# Side-chain changes in a minibinder against an archaeal PPM-type phosphatase domain

The target is a PPM-type phosphatase domain-containing protein from a Methanosarcinales archaeon.

Target sequence: MKIEVITVPKEGETENGDAYFVSETEERITLAVIDGIGHGRDAHLASQMAVECLEKYCDRDLDYAVRKCHETLGKTRGAVLAIACITDCEIRFSGVGNIAAMGLSAGGIGESRFTSMSGVIGRNLKVVKTFSYPYREGDTIIMHSDGIRGLNITNYDISRDLRELGEAILSDNRVDDDSTILVAR

Starting binder: QKKEEYIKIFKELLKDENLNEFDRSQAKNIIEFIEEVLEEEEDEEEEEYLDEFADKVAKIIREQLERRRQ

Structure prediction before any mutation:
């Protein structure tokens, strides 16, 4: 699986409040996008603590990993996040907050937006749930923070080069916020 | 009762042979969520979860079905 991530901090900031996590083993691939609440240093610290938490627990059940992140971030501003764990025929997905995530079939027909729960990791988290989606080789996964807004994926050729695709989406749709897009195929 | 209404809606959607595999999985995900996570007594907070969540997903699936027929 090829994975491309483009991430930029809010204009005028040197520290990015967004983060991402990628872990690839022979059996599974784990992808995550994290958005630390706010911007600047405090947001950066929150998102980095979430990455560290995922480094420890990404091989566990996703519900467990998300709840551990919630414990770990308890003294931060908090974060929203989405995690996708991909195996041969399945995407396991858990999201909290407003990280957008979608799967697109290789034929360009049938997109699905993955479903996230409400809440903020480290602050307010009532319900954690991991959902299952189909996966076939050649499917595209897209995840992005709310620094990208108004994305209409039907305006894009999802079969194109992943880095070019991610750069185009970011360039077209970025607002003045920490902005991250992850594309995988 | 509202839980039962959403479960019925998604079960009816699952009967449509034109659902693609993503939408089929999404409908099953929501039924499972309602049956496993929201089976306690309903309160105002649970109703807000159902409205925000189940209605949005049902709308998305219906829009996809409409595109496939055109």
């Amino acid at each position: 699986m090829k994975i491309e991530v483009i991430t930029v901090p809010k204009e005028g900031e040197t520290e990015n409040g967004d983060a991402y996590f990628v872990s690839e083993t022979e059996e599974r691939i784990t992808l995550a996008v994290i958005d630390g609440i706010g911007h600047g240093r405090d947001a950066h610290l929150a998102s980095q603590m979430a990455v560290e938490c995922l480094e420890k627990y990404c091989d566990r059940d996703l519900d467990y990993a998300v709840r551990k992140c919630h414990e770990t971030l308890g003294k931060t501003r908090g974060a929203v996040l989405a995690i996708a764990c991909i195996t041969d025929c399945e995407i396991r997905f858990s999201g909290v907050g407003n990280i957008a995530a979608m799967g697109l079939s290789a034929g360009g027909i049938g997109e699905s937006r993955f479903t996230s729960m409400s809440g903020v990791i480290g602050r307010n988290l009532k319900v954690v749930k991991t959902f299952s989606y189909p996966y076939r080789e050649g499917d595209t996964i897209i995840m992005h923070s709310d620094g990208i807004r108004g994305l209409n994926i039907t305006n894009y050729d999802i079969s194109r080069d992943l880095r070019e695709l991610g750069e185009a989406i970011l360039s077209d749709n970025r607002v003045d916020d920490d902005s991250t897009i992850l594309v995988a195929r | 009762q509202k839980k039962e209404e959403y479960i019925k809606i998604f079960k009816e959607l699952l009967k449509d042979e034109n659902l693609n595999e993503f939408d089929r999985s999404q409908a099953k995900n929501i039924i499972e969520f309602i049956e496993e996570v929201l089976e306690e007594e309903e309160d105002e907070e649970e109703e807000e979860y159902l409205d925000e969540f189940a209605d949005k997903v049902a709308k998305i699936i219906r829009e996809q079905l409409e595109r496939r027929r055109q």

All structures and binding effects described here are computed predictions, and experiments could show otherwise.

## Round 1: F22T/E45K/Y49E

In the starting binder, the first reference, F22 of helix 2 rests against target G103, L104, S105, S112 and P134. On helix 3, E45 forms a salt bridge with target K126, and Y49 lies against target S118 and V127.

The calculation strongly disfavors the variant and finds no reliable bound arrangement. Losing the F22 ring and placing a positive charge near target K126 are plausible causes, though no change is isolated.

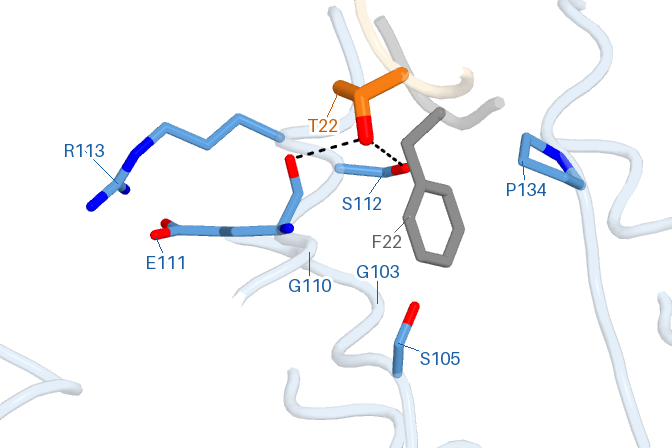
F22T near target G103, S105, S112 and P134, with the old side chain gray, the new one orange and target residues blue. In every panel, a dashed line is a polar contact in that particular model; the text counts only contacts that most of the models share.

## Round 2: S25A/Q26N/I30M

On binder helix 2, S25 grazes target S132, Y133 and P134, and I30 has no stable target contact. Q26 hydrogen-bonds to target T115, Y133 and the R113 backbone, and also leans on Y133.

The variant ranks higher and becomes the reference. A25 packs against target Y133, N26 keeps the glutamine's interactions, and M30 makes no lasting contact. Binder N20 and D23 gain hydrogen bonds to the target G110 backbone and S112, respectively. The shorter amide and small methyl group may seat the helix more snugly, but the credit is shared.

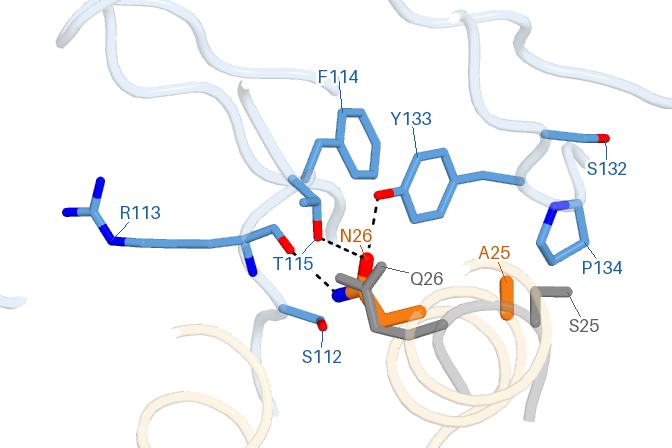
Q26N and S25A near target R113, T115, Y133 and P134.

## Round 3: N29G

Binder N29, on helix 2, touches target F131 and hydrogen-bonds to the S132 backbone.

The ranking is essentially unchanged, so the reference stays. Glycine gives up the hydrogen bond, and binder F33 and F53 lose contact with target F131. New contacts from binder N20 and F22 to target G110 may compensate.

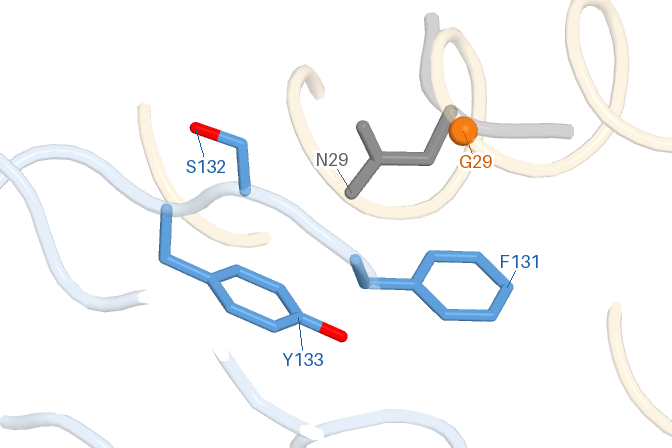
N29G beside target F131, S132 and Y133.

## Round 4: L19A

Binder L19 lies in the loop before helix 2 and has no stable target contact.

This change brings a predicted gain and is carried forward. A19 also stays clear of the target, while binder F22 now reaches target D139. The contacts offer little explanation, though a smaller side chain might let the loop settle differently.

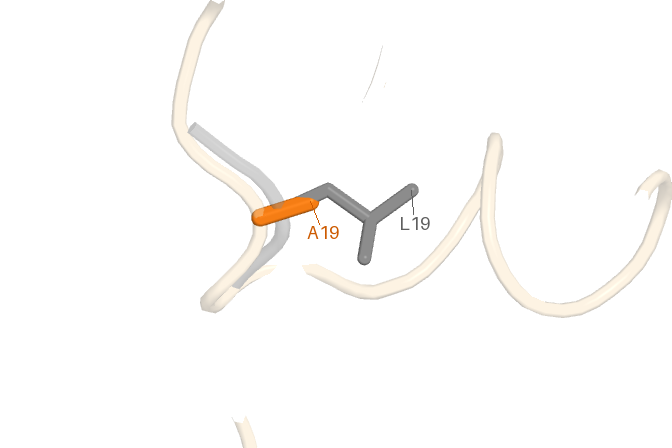
L19A, with no target residue close enough to draw.

## Round 5: Y49E

Binder Y49, on helix 3, covers target M117, S118 and V127 and hydrogen-bonds to the S118 backbone.

The calculation shows no clear preference, and the reference is kept. E49 trades those contacts for a salt bridge with target K126, which could be an even exchange.

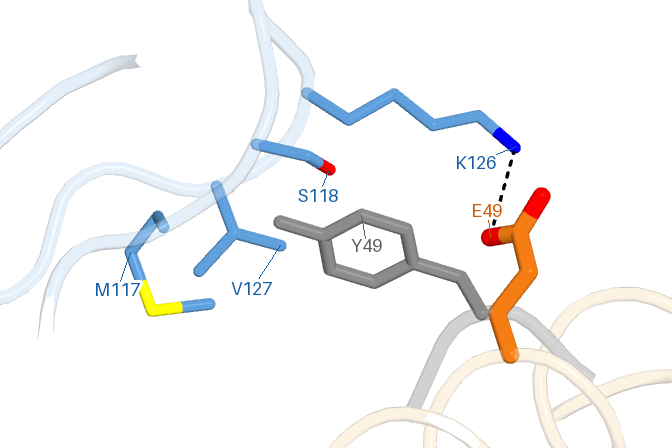
Y49E near target M117, S118, K126 and V127.

## Round 6: Y49K

Lysine replaces the same binder tyrosine, which contacts target M117, S118 and V127.

This variant ranks about level with the reference and is not adopted. K49 has no persistent partner, although binder E46 now pairs with target K126. Tolerance of both charges suggests that this position is peripheral.

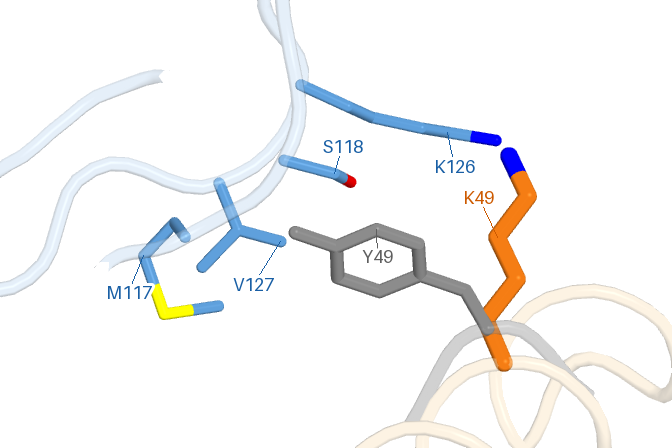
Y49K near target M117, S118, K126 and V127.

## Round 7: E21Y/D23E/E36D

Along binder helix 2, E21 brushes target P134 and R136, D23 hydrogen-bonds to target S112, and E36 forms a salt bridge with target K129.

The result is a predicted loss, leaving the reference in place. Y21 contacts target S105, P134 and R136 and hydrogen-bonds to D139. However, E23 and D36 lose their polar links, and binder F22 slips off target P134. Both acids keep their charge, so their altered reach may matter, though Y21 could also contribute.

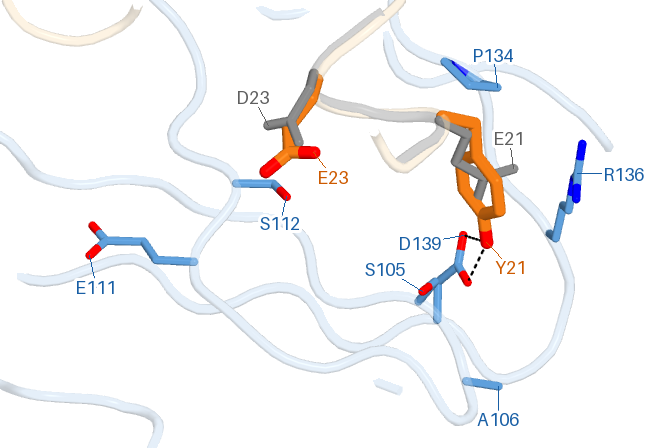
E21Y and D23E near target S112, P134, R136 and D139.

## Round 8: V57T

Binder V57, on helix 3, only skims target T115.

No appreciable gain or loss is predicted, and valine stays. The similarly shaped threonine is just as marginal, and its hydroxyl finds no target partner.

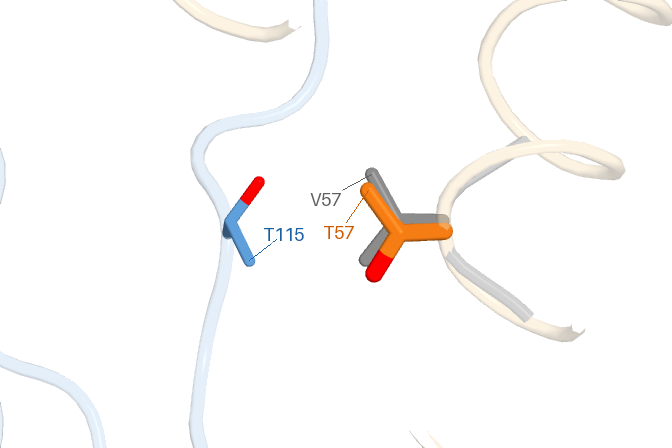
V57T beside target T115.

## Round 9: D23L/N29L/R68M

Binder D23 hydrogen-bonds to target S112, and N29 engages target F131 and the S132 backbone. R68, at the end of helix 3, lies against target I109 and G110 and hydrogen-bonds to S112 and the I109 and E111 backbones.

The variant ranks far lower and is discarded, with no dependable pose predicted. None of the nonpolar replacements can make the original hydrogen bonds, and their combined loss may be responsible.

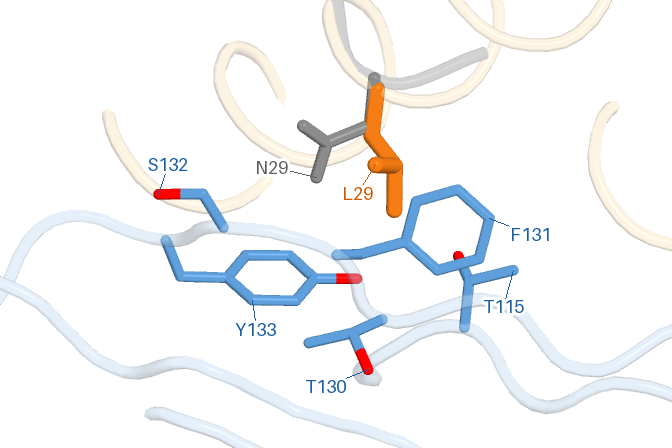
N29L, with the variant laid onto the earlier design's pose, near target T115, F131, S132 and Y133.

## Round 10: A54F

Binder A54, on helix 3, makes no sustained contact with the target.

The calculation favors the change, which enters the reference. F54 does not engage the target either, but binder M30 now meets target F131 and Y49 meets target K126, while F33 leaves target V127. The ring may act indirectly, by adjusting how the binder's helices pack together.

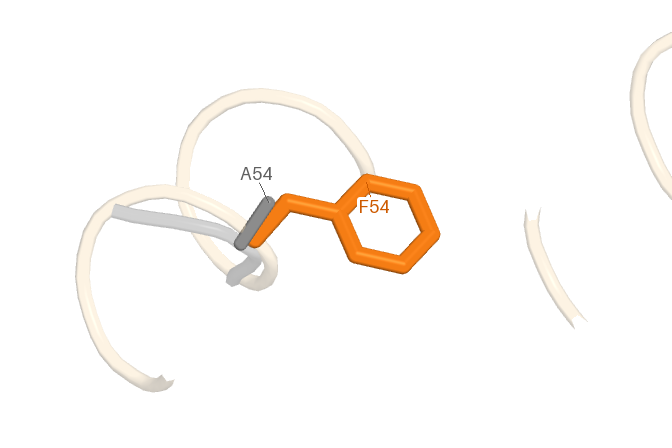
A54F, with no target residue near enough to show.

## Round 11: D23E/A25E/E45W

Binder D23 hydrogen-bonds to target S112, A25 sits against target Y133, and E45 pairs with target K126.

A large predicted loss follows, and the reference stands. E23 loses its hydrogen bond, E25 touches target P134 instead of Y133, and W45 finds no steady partner. Binder N26 and Q64 both release the target R113 backbone, and E21 approaches the like-charged target D139. Longer side chains may displace helix 2, but individual effects remain unresolved.

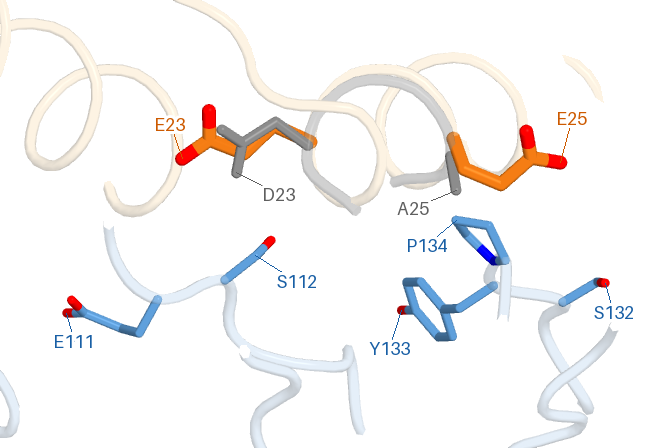
A25E and D23E near target E111, S112, Y133 and P134.

## Round 12: N26D/N29S/Y49E

Binder N26 hydrogen-bonds to target T115, Y133 and the R113 backbone. N29 contacts target F131 and S132, while Y49 spans target M117, S118, K126 and V127.

This combination is heavily disfavored and is dropped. D26 retains only target Y133, S29 scarcely reaches the target, and E49 keeps only target S118. Earlier single changes at 29 and 49 were tolerated, so N26D is the leading suspect, though untested alone: aspartate lacks the amide's hydrogen-bond donor.

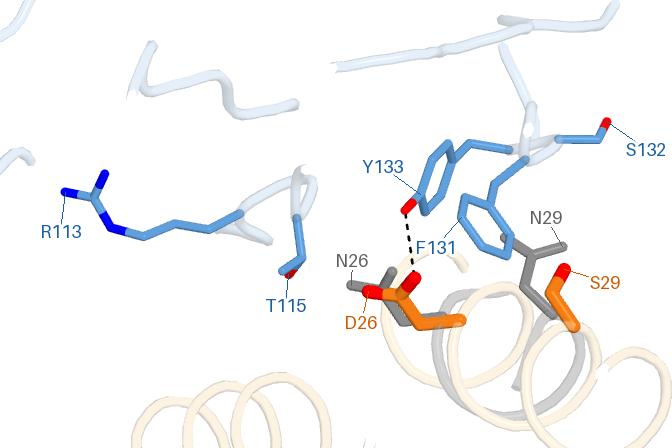
N26D and N29S near target R113, T115, F131, S132 and Y133.

## Round 13: Y49A/K56E/R68D

On binder helix 3, Y49 covers the patch around target M117 and V127, and K56 grazes target S118. R68 hydrogen-bonds to target S112 and the I109 and E111 backbones.

The variant ranks lower, so the reference holds. Neither A49 nor E56 maintains a target contact, and D68 sits near target E111. Exchanging arginine's hydrogen bonds for charge repulsion is a likely contributor.

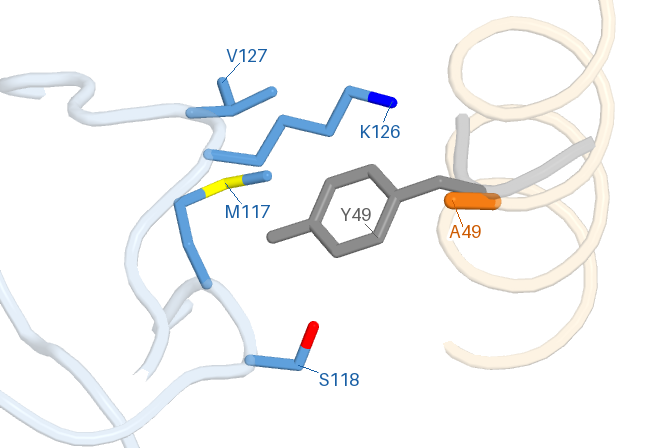
Y49A near target M117, S118, K126 and V127.

## Round 14: E21K/E45M/Q64S

Binder E21 lightly touches target P134 and R136, and E45 pairs with target K126. Q64, on helix 3, contacts target S112 and hydrogen-bonds to the R113 backbone.

The predicted effect is neutral, and the changes are not kept. K21 packs against target P134 and forms a salt bridge with D139, perhaps offsetting the interactions that M45 and S64 give up.

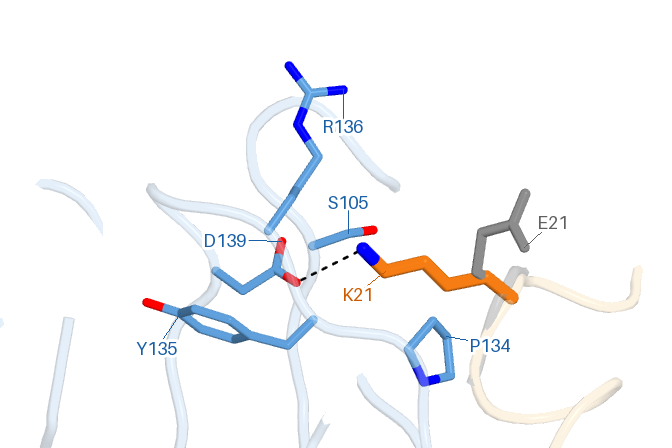
E21K near target P134, R136 and D139.

## Round 15: N29V

Binder N29 rests on target F131 and hydrogen-bonds to the S132 backbone.

Valine is disfavored by the calculation, so asparagine remains. V29 keeps the F131 contact without the hydrogen bond, and binder E21 moves near the like-charged target D139. Glycine also lacked that bond and was tolerated, so valine's branched bulk may be the problem.

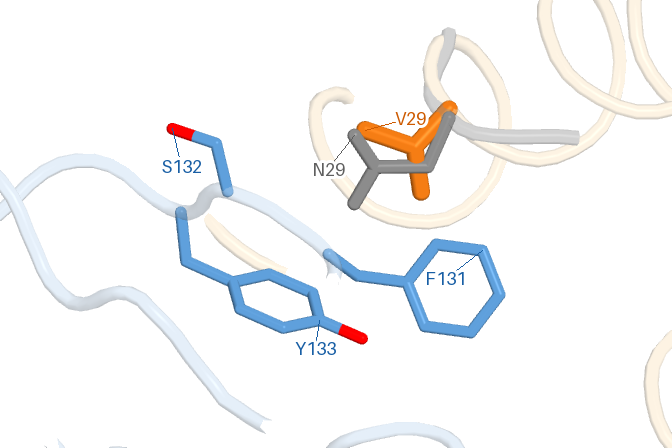
N29V beside target F131, S132 and Y133.

## Round 16: Q64E

Binder Q64 touches target S112 and hydrogen-bonds to the R113 backbone.

The ranking scarcely moves, and the reference is retained. E64 loses these contacts and lies near the acidic target E111, while binder N20 and R68 release target S112. New packing of binder E46 and L50 against target V127 may balance this.

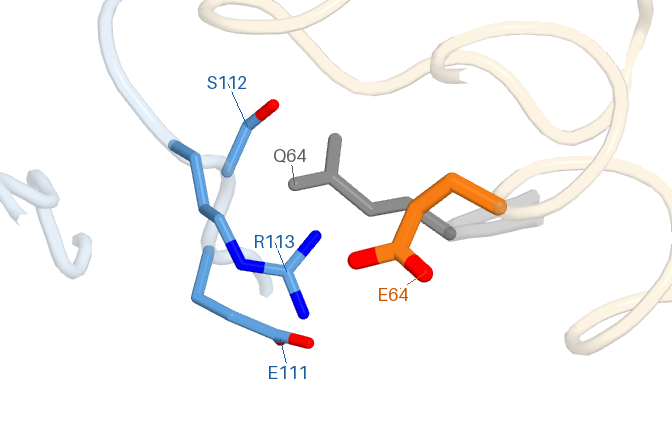
Q64E near target E111, S112 and R113.

## Final design and target preferences

The best design is the round 10 variant, carrying L19A/S25A/Q26N/I30M/A54F. It ranks far higher than the starting binder, and its interface is predicted with confidence.

Final binder: QKKEEYIKIFKELLKDENANEFDRANAKNMIEFIEEVLEEEEDEEEEEYLDEFFDKVAKIIREQLERRRQ

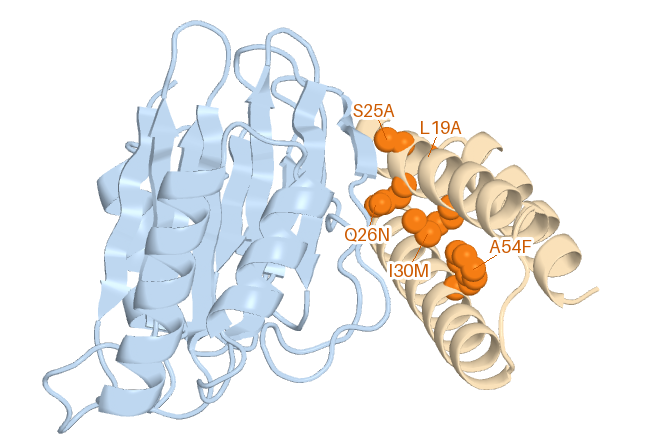
The final complex, with the target pale blue, the binder pale orange and side chains that differ from the start as orange spheres.

The predictions favor a nonpolar center surrounded by well-placed polar groups. Binder F22 lies among target G103, L104, F114, Y133 and P134, while M30, F33 and F53 gather around target F131. These positions appear to suit large hydrophobic side chains, although F33 and F53 were never varied. Beside target Y133, the favored pairing is a small residue at binder position 25 and a neutral amide at 26. Away from the interface, alanine at 19 and phenylalanine at 54 each bring a predicted gain.

At the edges, the favored designs keep binder D23 and R68 against the target loop from I109 to S112, and E36 opposite target K129. Variants that lengthen D23, shorten E36, strip these polar groups or put acids at 25, 26 or 68 rank lower, though always with accompanying changes. Valine at 29 is disfavored on its own. Binder positions 49, 57 and 64 tolerate the single changes tried, without any predicted benefit.